The surface that the binder covers on this target, a helix-turn-helix transcriptional regulator from Bacillaceae, is made of helical faces and their adjoining loops, with charged, polar and hydrophobic side chains close together. The binder is a nanobody of 126 residues. All structures are models, and each effect on binding comes from a calculation rather than an experiment.

Target sequence: MYILMQYRKNERLIKLRKEKGLTQKNLADALNMNQSMISCVETGKKEFGKENKVKVANYFGVTVEYLFYERYMNETA

Starting nanobody: QVQLVESGGGLVQPGGSLRLSCAASGSIFSLNIMGWYRQAPGKQRELVAHILSTGTKVYADSVKGRFTISRDNAKNTVYLQMNSLKPEDTAVYYCNEWGGYYGYSGPGPYRGLDSWGQGTQVTVSS

The two are predicted to dock like this:
């Protein structure tokens, strides 16, 4: 059986972006990224590399752990 | 804690200009993001412009080319130069500071503290 792996939809990123009143385009421009990359990460089709994870977390004032990793850790406990 | 005081709002004719100022005071340094939001009656608050401590600027599409955000880090002040004003720019304009690194002591979601000014009214009417 072959299992296709995807990342999870990043609801924390979506919530933070919307709370600041940002479109995906606004966020992409702020981070110097493509809007399609923001969309893919939010929907779980892609994930940011390590450096971009730090850049995004710092933009919102949250930890990398909170934004990208804690949503998985709660499931392992 | 950061305190924000806006000034420069007022009544202006279409095509006119205004310059908003927002002075930040308090103990917060290297403010990561400062910017302007606006809220018209019956509408949700929307982004107008952000400027990061690095100088990167983000504008709402509706104001791009007409508004310019800038910051003077020595004075902890952000400015919004508004040119070619239209009636649809009528709103209360709020200064916002997003301190991005409050660290790790805040309750989840560990977001930085937002600071907001009291708002300044901009009215564009003919």
């Amino acid at each position: 059986m072959y299992i296709l792996m995807q990342y999870r939809k990043n609801e924390r990123l979506i919530k933070l972006r919307k709370e600041k009143g940002l479109t995906q385009k606004n966020l992409a421009d702020a981070l110097n990224m493509n809007q399609s990359m923001i969309s893919c990460v939010e929907t779980g089709k892609k994930e940011f590399g390590k450096e971009n994870k730090v850049k995004v977390a710092n933009y919102f004032g949250v930890t990398v752990e909170y934004l990208f990793y804690e949503r998985y850790m709660n499931e392992t406990a | 804690q950061v305190q924000l005081v806006e000034s420069g709002g007022g009544l202006v004719q279409p095509g006119g200009s205004l310059r908003l100022s927002c002075a930040a005071s308090g103990s917060i340094f290297s403010l990561n993001i400062m910017g302007w939001y606006r809220q018209a009656p019956g509408k949700q608050r929307e982004l107008v412009a952000h400027i990061l401590s690095t100088g990167t600027k983000v504008y709402a599409d509706s104001v791009k080319g007409r508004f310019t955000i800038s910051r003077d880090n020595a004075k902890n002040t952000v400015y919004l130069q508004m040119n070619s004003l239209k009636p649809e720019d009528t709103a209360v304009y709020y200064c916002n500071e997003w301190g991005g690194y409050y660290g790790y002591s805040g309750p989840g979601p560990y977001r930085g503290l937002d600071s907001w000014g009291q708002g300044t009214q901009v009215t564009v009417s003919s």

Numbering is sequential along each chain and follows no antibody scheme. Each step mutates the parent, the best nanobody so far.

## Step 1: I33V

I33V, in CDR1, is predicted to be beneficial. Valine keeps isoleucine's contact with target Tyr59, while binder Gly100 and Arg111 gain backbone hydrogen bonds to target Asn58 and Gly61, respectively. Framework Leu47 loses contact with target Asn26. The shorter side chain may let CDR3 settle closer, and this variant becomes the parent.

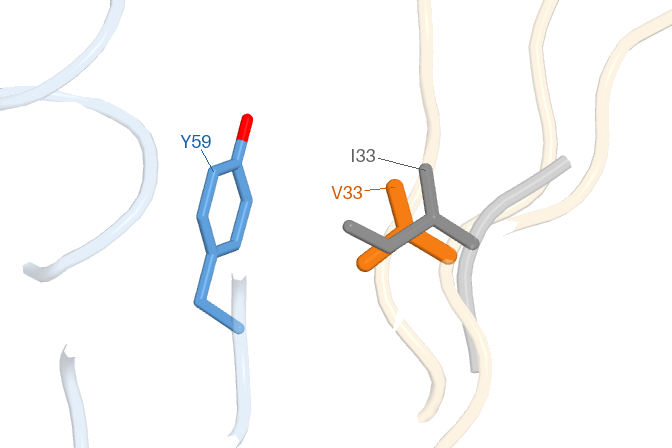
I33V beside target Tyr59, with the old side chain gray, the new one orange and target residues blue. The close-ups each come from a single predicted structure, whose polar contacts are dashed; the text counts only contacts that most of the models share.

## Step 2: G100P

With G100P, in CDR3, the modelled interaction gets weaker. Proline rests against target Asn58 but loses the backbone hydrogen bond that glycine makes to it. Binder Trp98 also picks up contact with target Phe60. In this parent, the added contacts apparently do not repay the lost bond, and glycine stays.

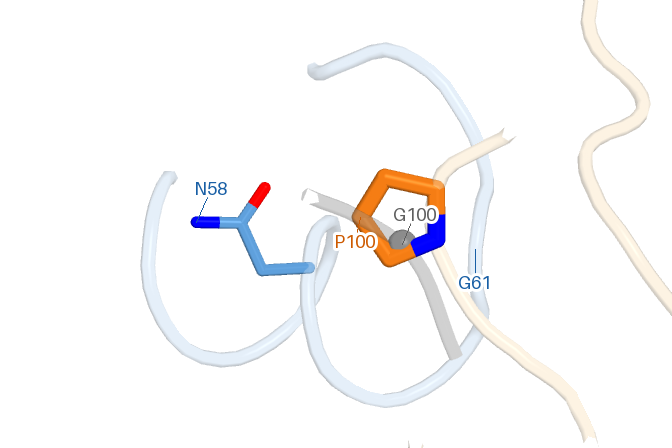
G100P with target Asn58 and Gly61.

## Step 3: H50D+V58L+N96P

H50D+V58L+N96P brings a large predicted loss, and the nanobody can no longer be placed reliably. In the parent, His50 hydrogen-bonds to target Tyr59, Val58 lies against target Asn26, Asp29 and Ala30, and Asn96 hydrogen-bonds to target Lys20. Aspartate lacks histidine's ring and proline lacks asparagine's polar side chain, but no single mutation can be blamed.

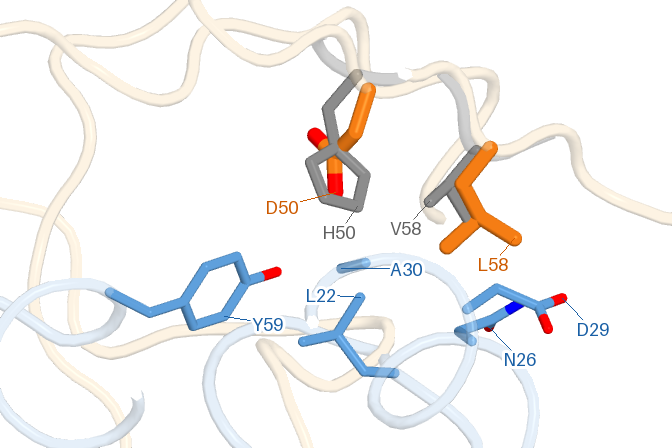
V58L and H50D, overlaid on the parent's pose, near target Asn26, Asp29, Ala30 and Tyr59.

## Step 4: L52F+P109S+Y110V+D114G

L52F+P109S+Y110V+D114G is computed to be highly unfavorable, with no dependable binding geometry. The parent's Leu52 touches target Ala30 and Tyr59, while Pro109 and Tyr110 meet target Val62, Thr63 and Tyr66. Glycine cannot reproduce the salt bridge from Asp114 to target Lys20, which is one plausible cost among several.

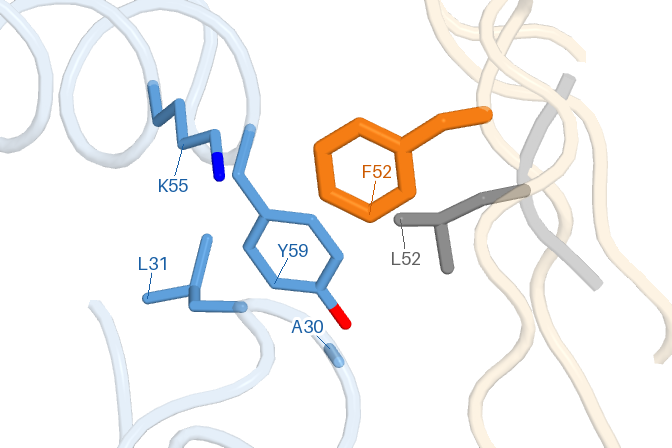
L52F with target Ala30, Leu31, Lys55 and Tyr59.

## Step 5: T56N

The CDR2 mutation T56N is predicted to be neutral. Asparagine retains threonine's contact with target Ala30 and adds a hydrogen bond to its backbone, while binder Trp98 reaches target Phe60. However, binder Val58 loses target Asp29, and binder Asn96 loses its bond to target Lys20. These changes seem to cancel, and the parent is retained.

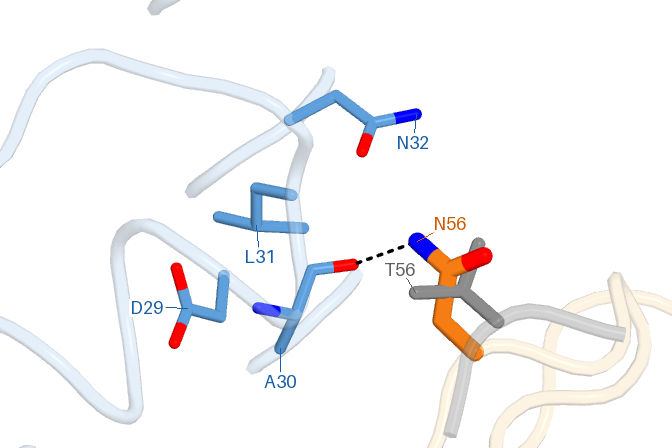
T56N with target Asp29, Ala30, Leu31 and Asn32.

## Step 6: V33F+V58K+G100T

The modelled interaction gets much weaker with V33F+V58K+G100T, and the arrangement of the complex becomes uncertain. Phenylalanine may crowd target Tyr59, where valine fits. Lysine puts a long, charged chain on the helix around target Ala30, and threonine restricts the backbone that bonds to target Asn58. Their separate effects are unknown.

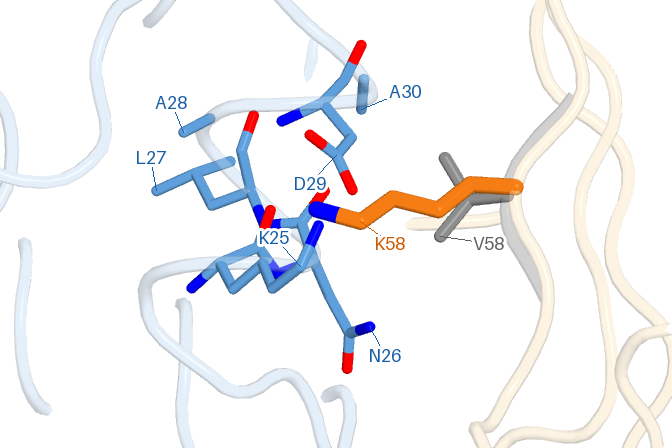
V58K, overlaid on the parent's pose, beside target Lys25 through Ala30.

## Step 7: L52F+N96S+P109D+D114N

L52F+N96S+P109D+D114N is predicted to be strongly deleterious, leaving no trustworthy model of the complex. Both polar partners of target Lys20 change: serine is shorter than binder Asn96, and asparagine lacks the charge of binder Asp114. Added bulk near target Ala30, or losing the proline against target Tyr66, could also contribute.

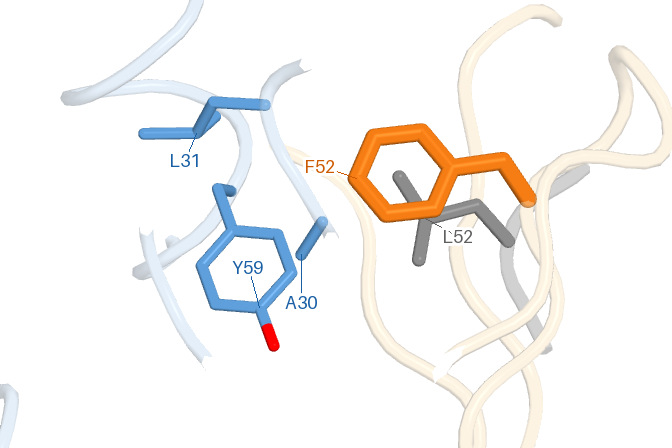
L52F with target Ala30, Leu31 and Tyr59.

## Step 8: V58N

V58N, in CDR2, gives a predicted loss. Asparagine keeps valine's contacts with target Asp29 and Ala30 and hydrogen-bonds to the Asp29 backbone, but leaves target Asn26. Binder His50 also loses its bond to target Tyr59, and binder Thr56 parts from target Ala30. Compact, nonpolar valine probably seats CDR2 better, so it stays.

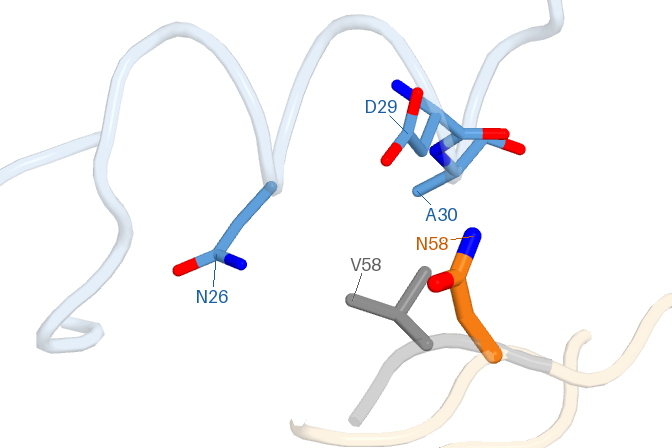
V58N with target Asn26, Asp29 and Ala30.

## Step 9: W98Q+G100N+G106P

For W98Q+G100N+G106P, all in CDR3, the predicted loss is large and the binding mode unresolved. The parent's Trp98 lies against target Lys20 and Tyr59 and hydrogen-bonds to the Tyr59 backbone, while Gly100 bonds to target Asn58. Binder Gly106 has no consistent target contact, although replacing either glycine could reshape the loop.

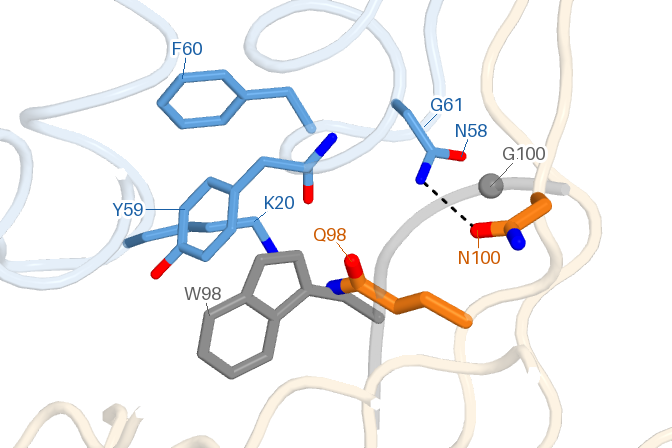
W98Q and G100N with target Lys20, Asn58, Tyr59, Phe60 and Gly61.

## Step 10: V33F+P109F+Y110T

V33F+P109F+Y110T is computed to be very unfavorable, and its position on the target is unreliable. A large ring replaces the valine beside target Tyr59. Another replaces the proline whose backbone bonds to target Thr63, and threonine replaces the tyrosine against target Val62. Crowding and a change in loop shape are both possible causes.

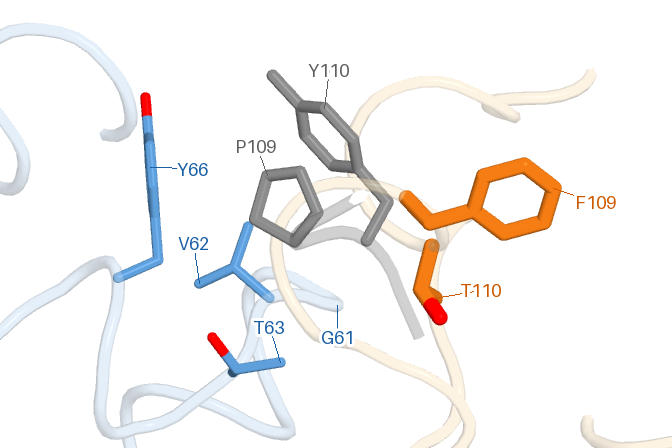
P109F and Y110T, overlaid on the parent's pose, near target Gly61, Val62, Thr63 and Tyr66.

## Step 11: W98Q

With W98Q alone, the modelled interaction gets far weaker and no credible placement remains. Glutamine can donate a hydrogen bond, but it cannot supply the broad indole face that meets target Lys20 and Tyr59. Trp98 thus appears to anchor the interface, and its removal could by itself account for step 9.

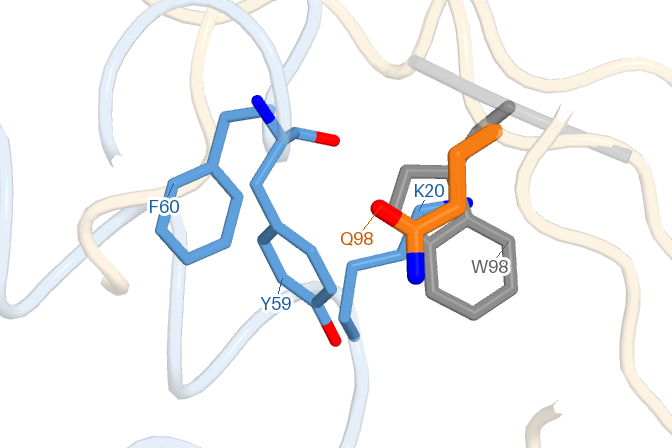
W98Q, overlaid on the parent's pose, with target Lys20, Tyr59 and Phe60.

## Step 12: W98A+P109M+R111H+D114W

W98A+P109M+R111H+D114W produces a large predicted loss, without a well-defined complex. Alanine removes the indole, and tryptophan at binder position 114 removes the salt bridge to target Lys20. Binder Pro109 and Arg111, which meet target Gly61, Thr63 and Tyr66, also change. Losing Trp98 may suffice, so little can be inferred about the others.

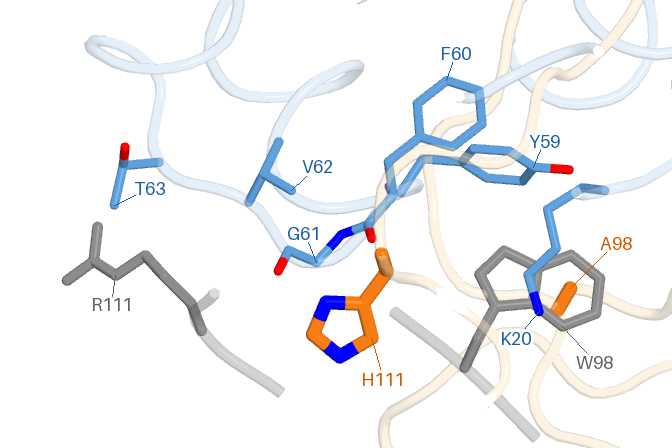
W98A and R111H, overlaid on the parent's pose, with target Lys20 and Tyr59 through Thr63.

## Step 13: L52T+T56N+G100P+Y110K

L52T+T56N+G100P+Y110K is predicted to be strongly beneficial and becomes the parent. In CDR2, Thr52 keeps target Ala30 but leaves target Tyr59, and Asn56 bonds to the Ala30 backbone. In CDR3, Pro100 trades a backbone bond for contact with target Asn58, and Lys110 meets target Thr63, whereas tyrosine met target Val62.

Binder Tyr101 also reaches target Thr63, and binder Arg111 exchanges its bond to target Gly61 for one to target Tyr66. The links from binder Asn96 to target Lys20 and from binder Pro109 to target Tyr66 disappear. Since T56N alone is computed to be neutral and G100P unfavorable, the gain presumably comes from the other mutations or from the combination.

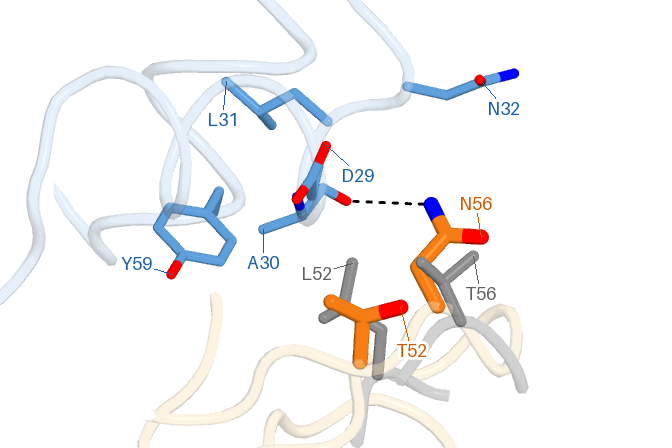
T56N and L52T with target Asp29, Ala30, Leu31, Asn32 and Tyr59.

## Step 14: V33T+Y102L+L113I

The modelled interaction gets stronger with V33T+Y102L+L113I, and all three are carried forward. Threonine only grazes target Tyr59, which valine contacts more fully. Binder positions 102 and 113 make no lasting target contact before or after. Binder Asn96 regains its bond to target Lys20, perhaps through a shift in CDR3, but the contacts do not show which mutation helps.

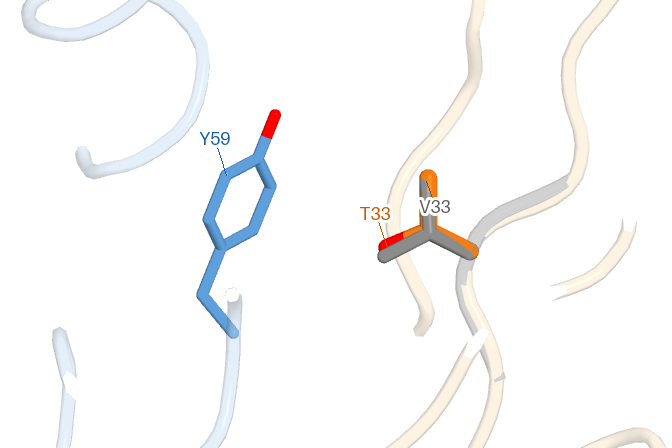
V33T beside target Tyr59.

## Step 15: Y59E

Y59E, in the binder's CDR2, leaves the modelled interaction essentially unchanged. Tyrosine and glutamate both only brush target Asn26, so this peripheral position probably has little use for either a ring or a charge. The parent is kept.

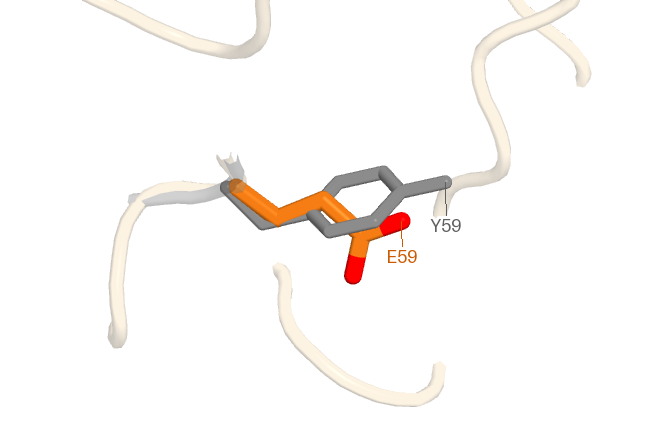
Y59E on the binder, with no target residue close enough to be drawn.

## Step 16: T33L+T52M+D114E

T33L+T52M+D114E is computed to be sharply unfavorable, and the docking becomes uncertain. In the parent, Thr33 skims target Tyr59, Thr52 touches both it and target Ala30, and Asp114 pairs with target Lys20. Every replacement is longer, so crowding or a misaligned salt bridge is plausible, even though glutamate preserves the charge.

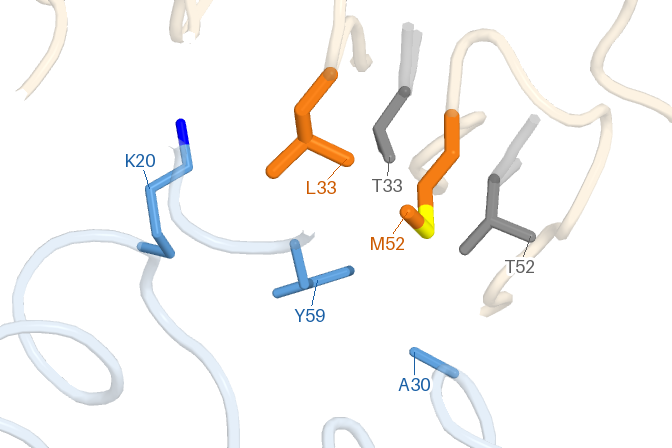
T52M and T33L with target Lys20, Ala30 and Tyr59.

## What the predictions favor

The best design is that of step 14, carrying I33T+L52T+T56N+G100P+Y102L+Y110K+L113I. Its interface is modelled with confidence, and its predicted gain over the starting nanobody is large.

Final nanobody: QVQLVESGGGLVQPGGSLRLSCAASGSIFSLNTMGWYRQAPGKQRELVAHITSTGNKVYADSVKGRFTISRDNAKNTVYLQMNSLKPEDTAVYYCNEWGPYLGYSGPGPKRGIDSWGQGTQVTVSS

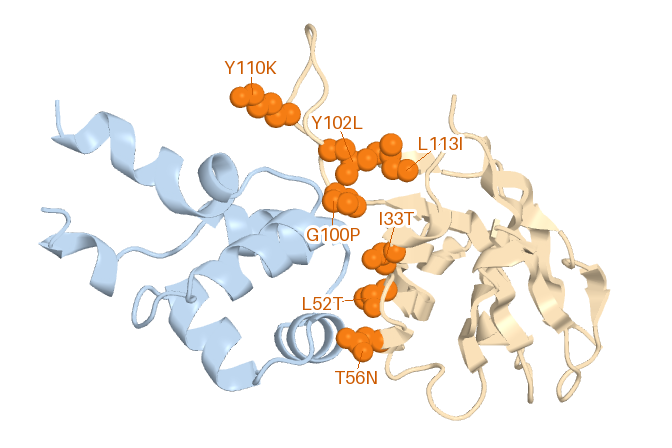
The final complex, with the target pale blue, the binder pale orange and side chains that differ from the start as orange spheres.

The predictions favor tryptophan at binder position 98, spanning target Lys20 and Tyr59. Around it, framework Tyr37, Asn96 and Asp114 engage target Lys20, and His50 hydrogen-bonds to target Tyr59. These are sensible residues to preserve, although only Trp98 is tested alone.

Along the target helix bearing Asn26 and Ala30, the models favor compact binder side chains: nonpolar Val58 and small Thr52, with Asn56 bonding to the target backbone. Valine or threonine suits binder position 33, beside target Tyr59. Across target Asn58 and Gly61 through Thr63, CDR3 supplies side-chain contacts from Pro100, Tyr101, Lys110 and Arg111, and a backbone bond from Gly112.

The clearest changes to avoid in the binder are losing Trp98, placing asparagine at position 58 and introducing Pro100 on its own. Larger side chains at positions 33 and 52, and replacements of Asp114, are also suspect, though they appear only in combinations. A new hydrogen bond brings no predicted gain here when neighboring contacts are given up for it.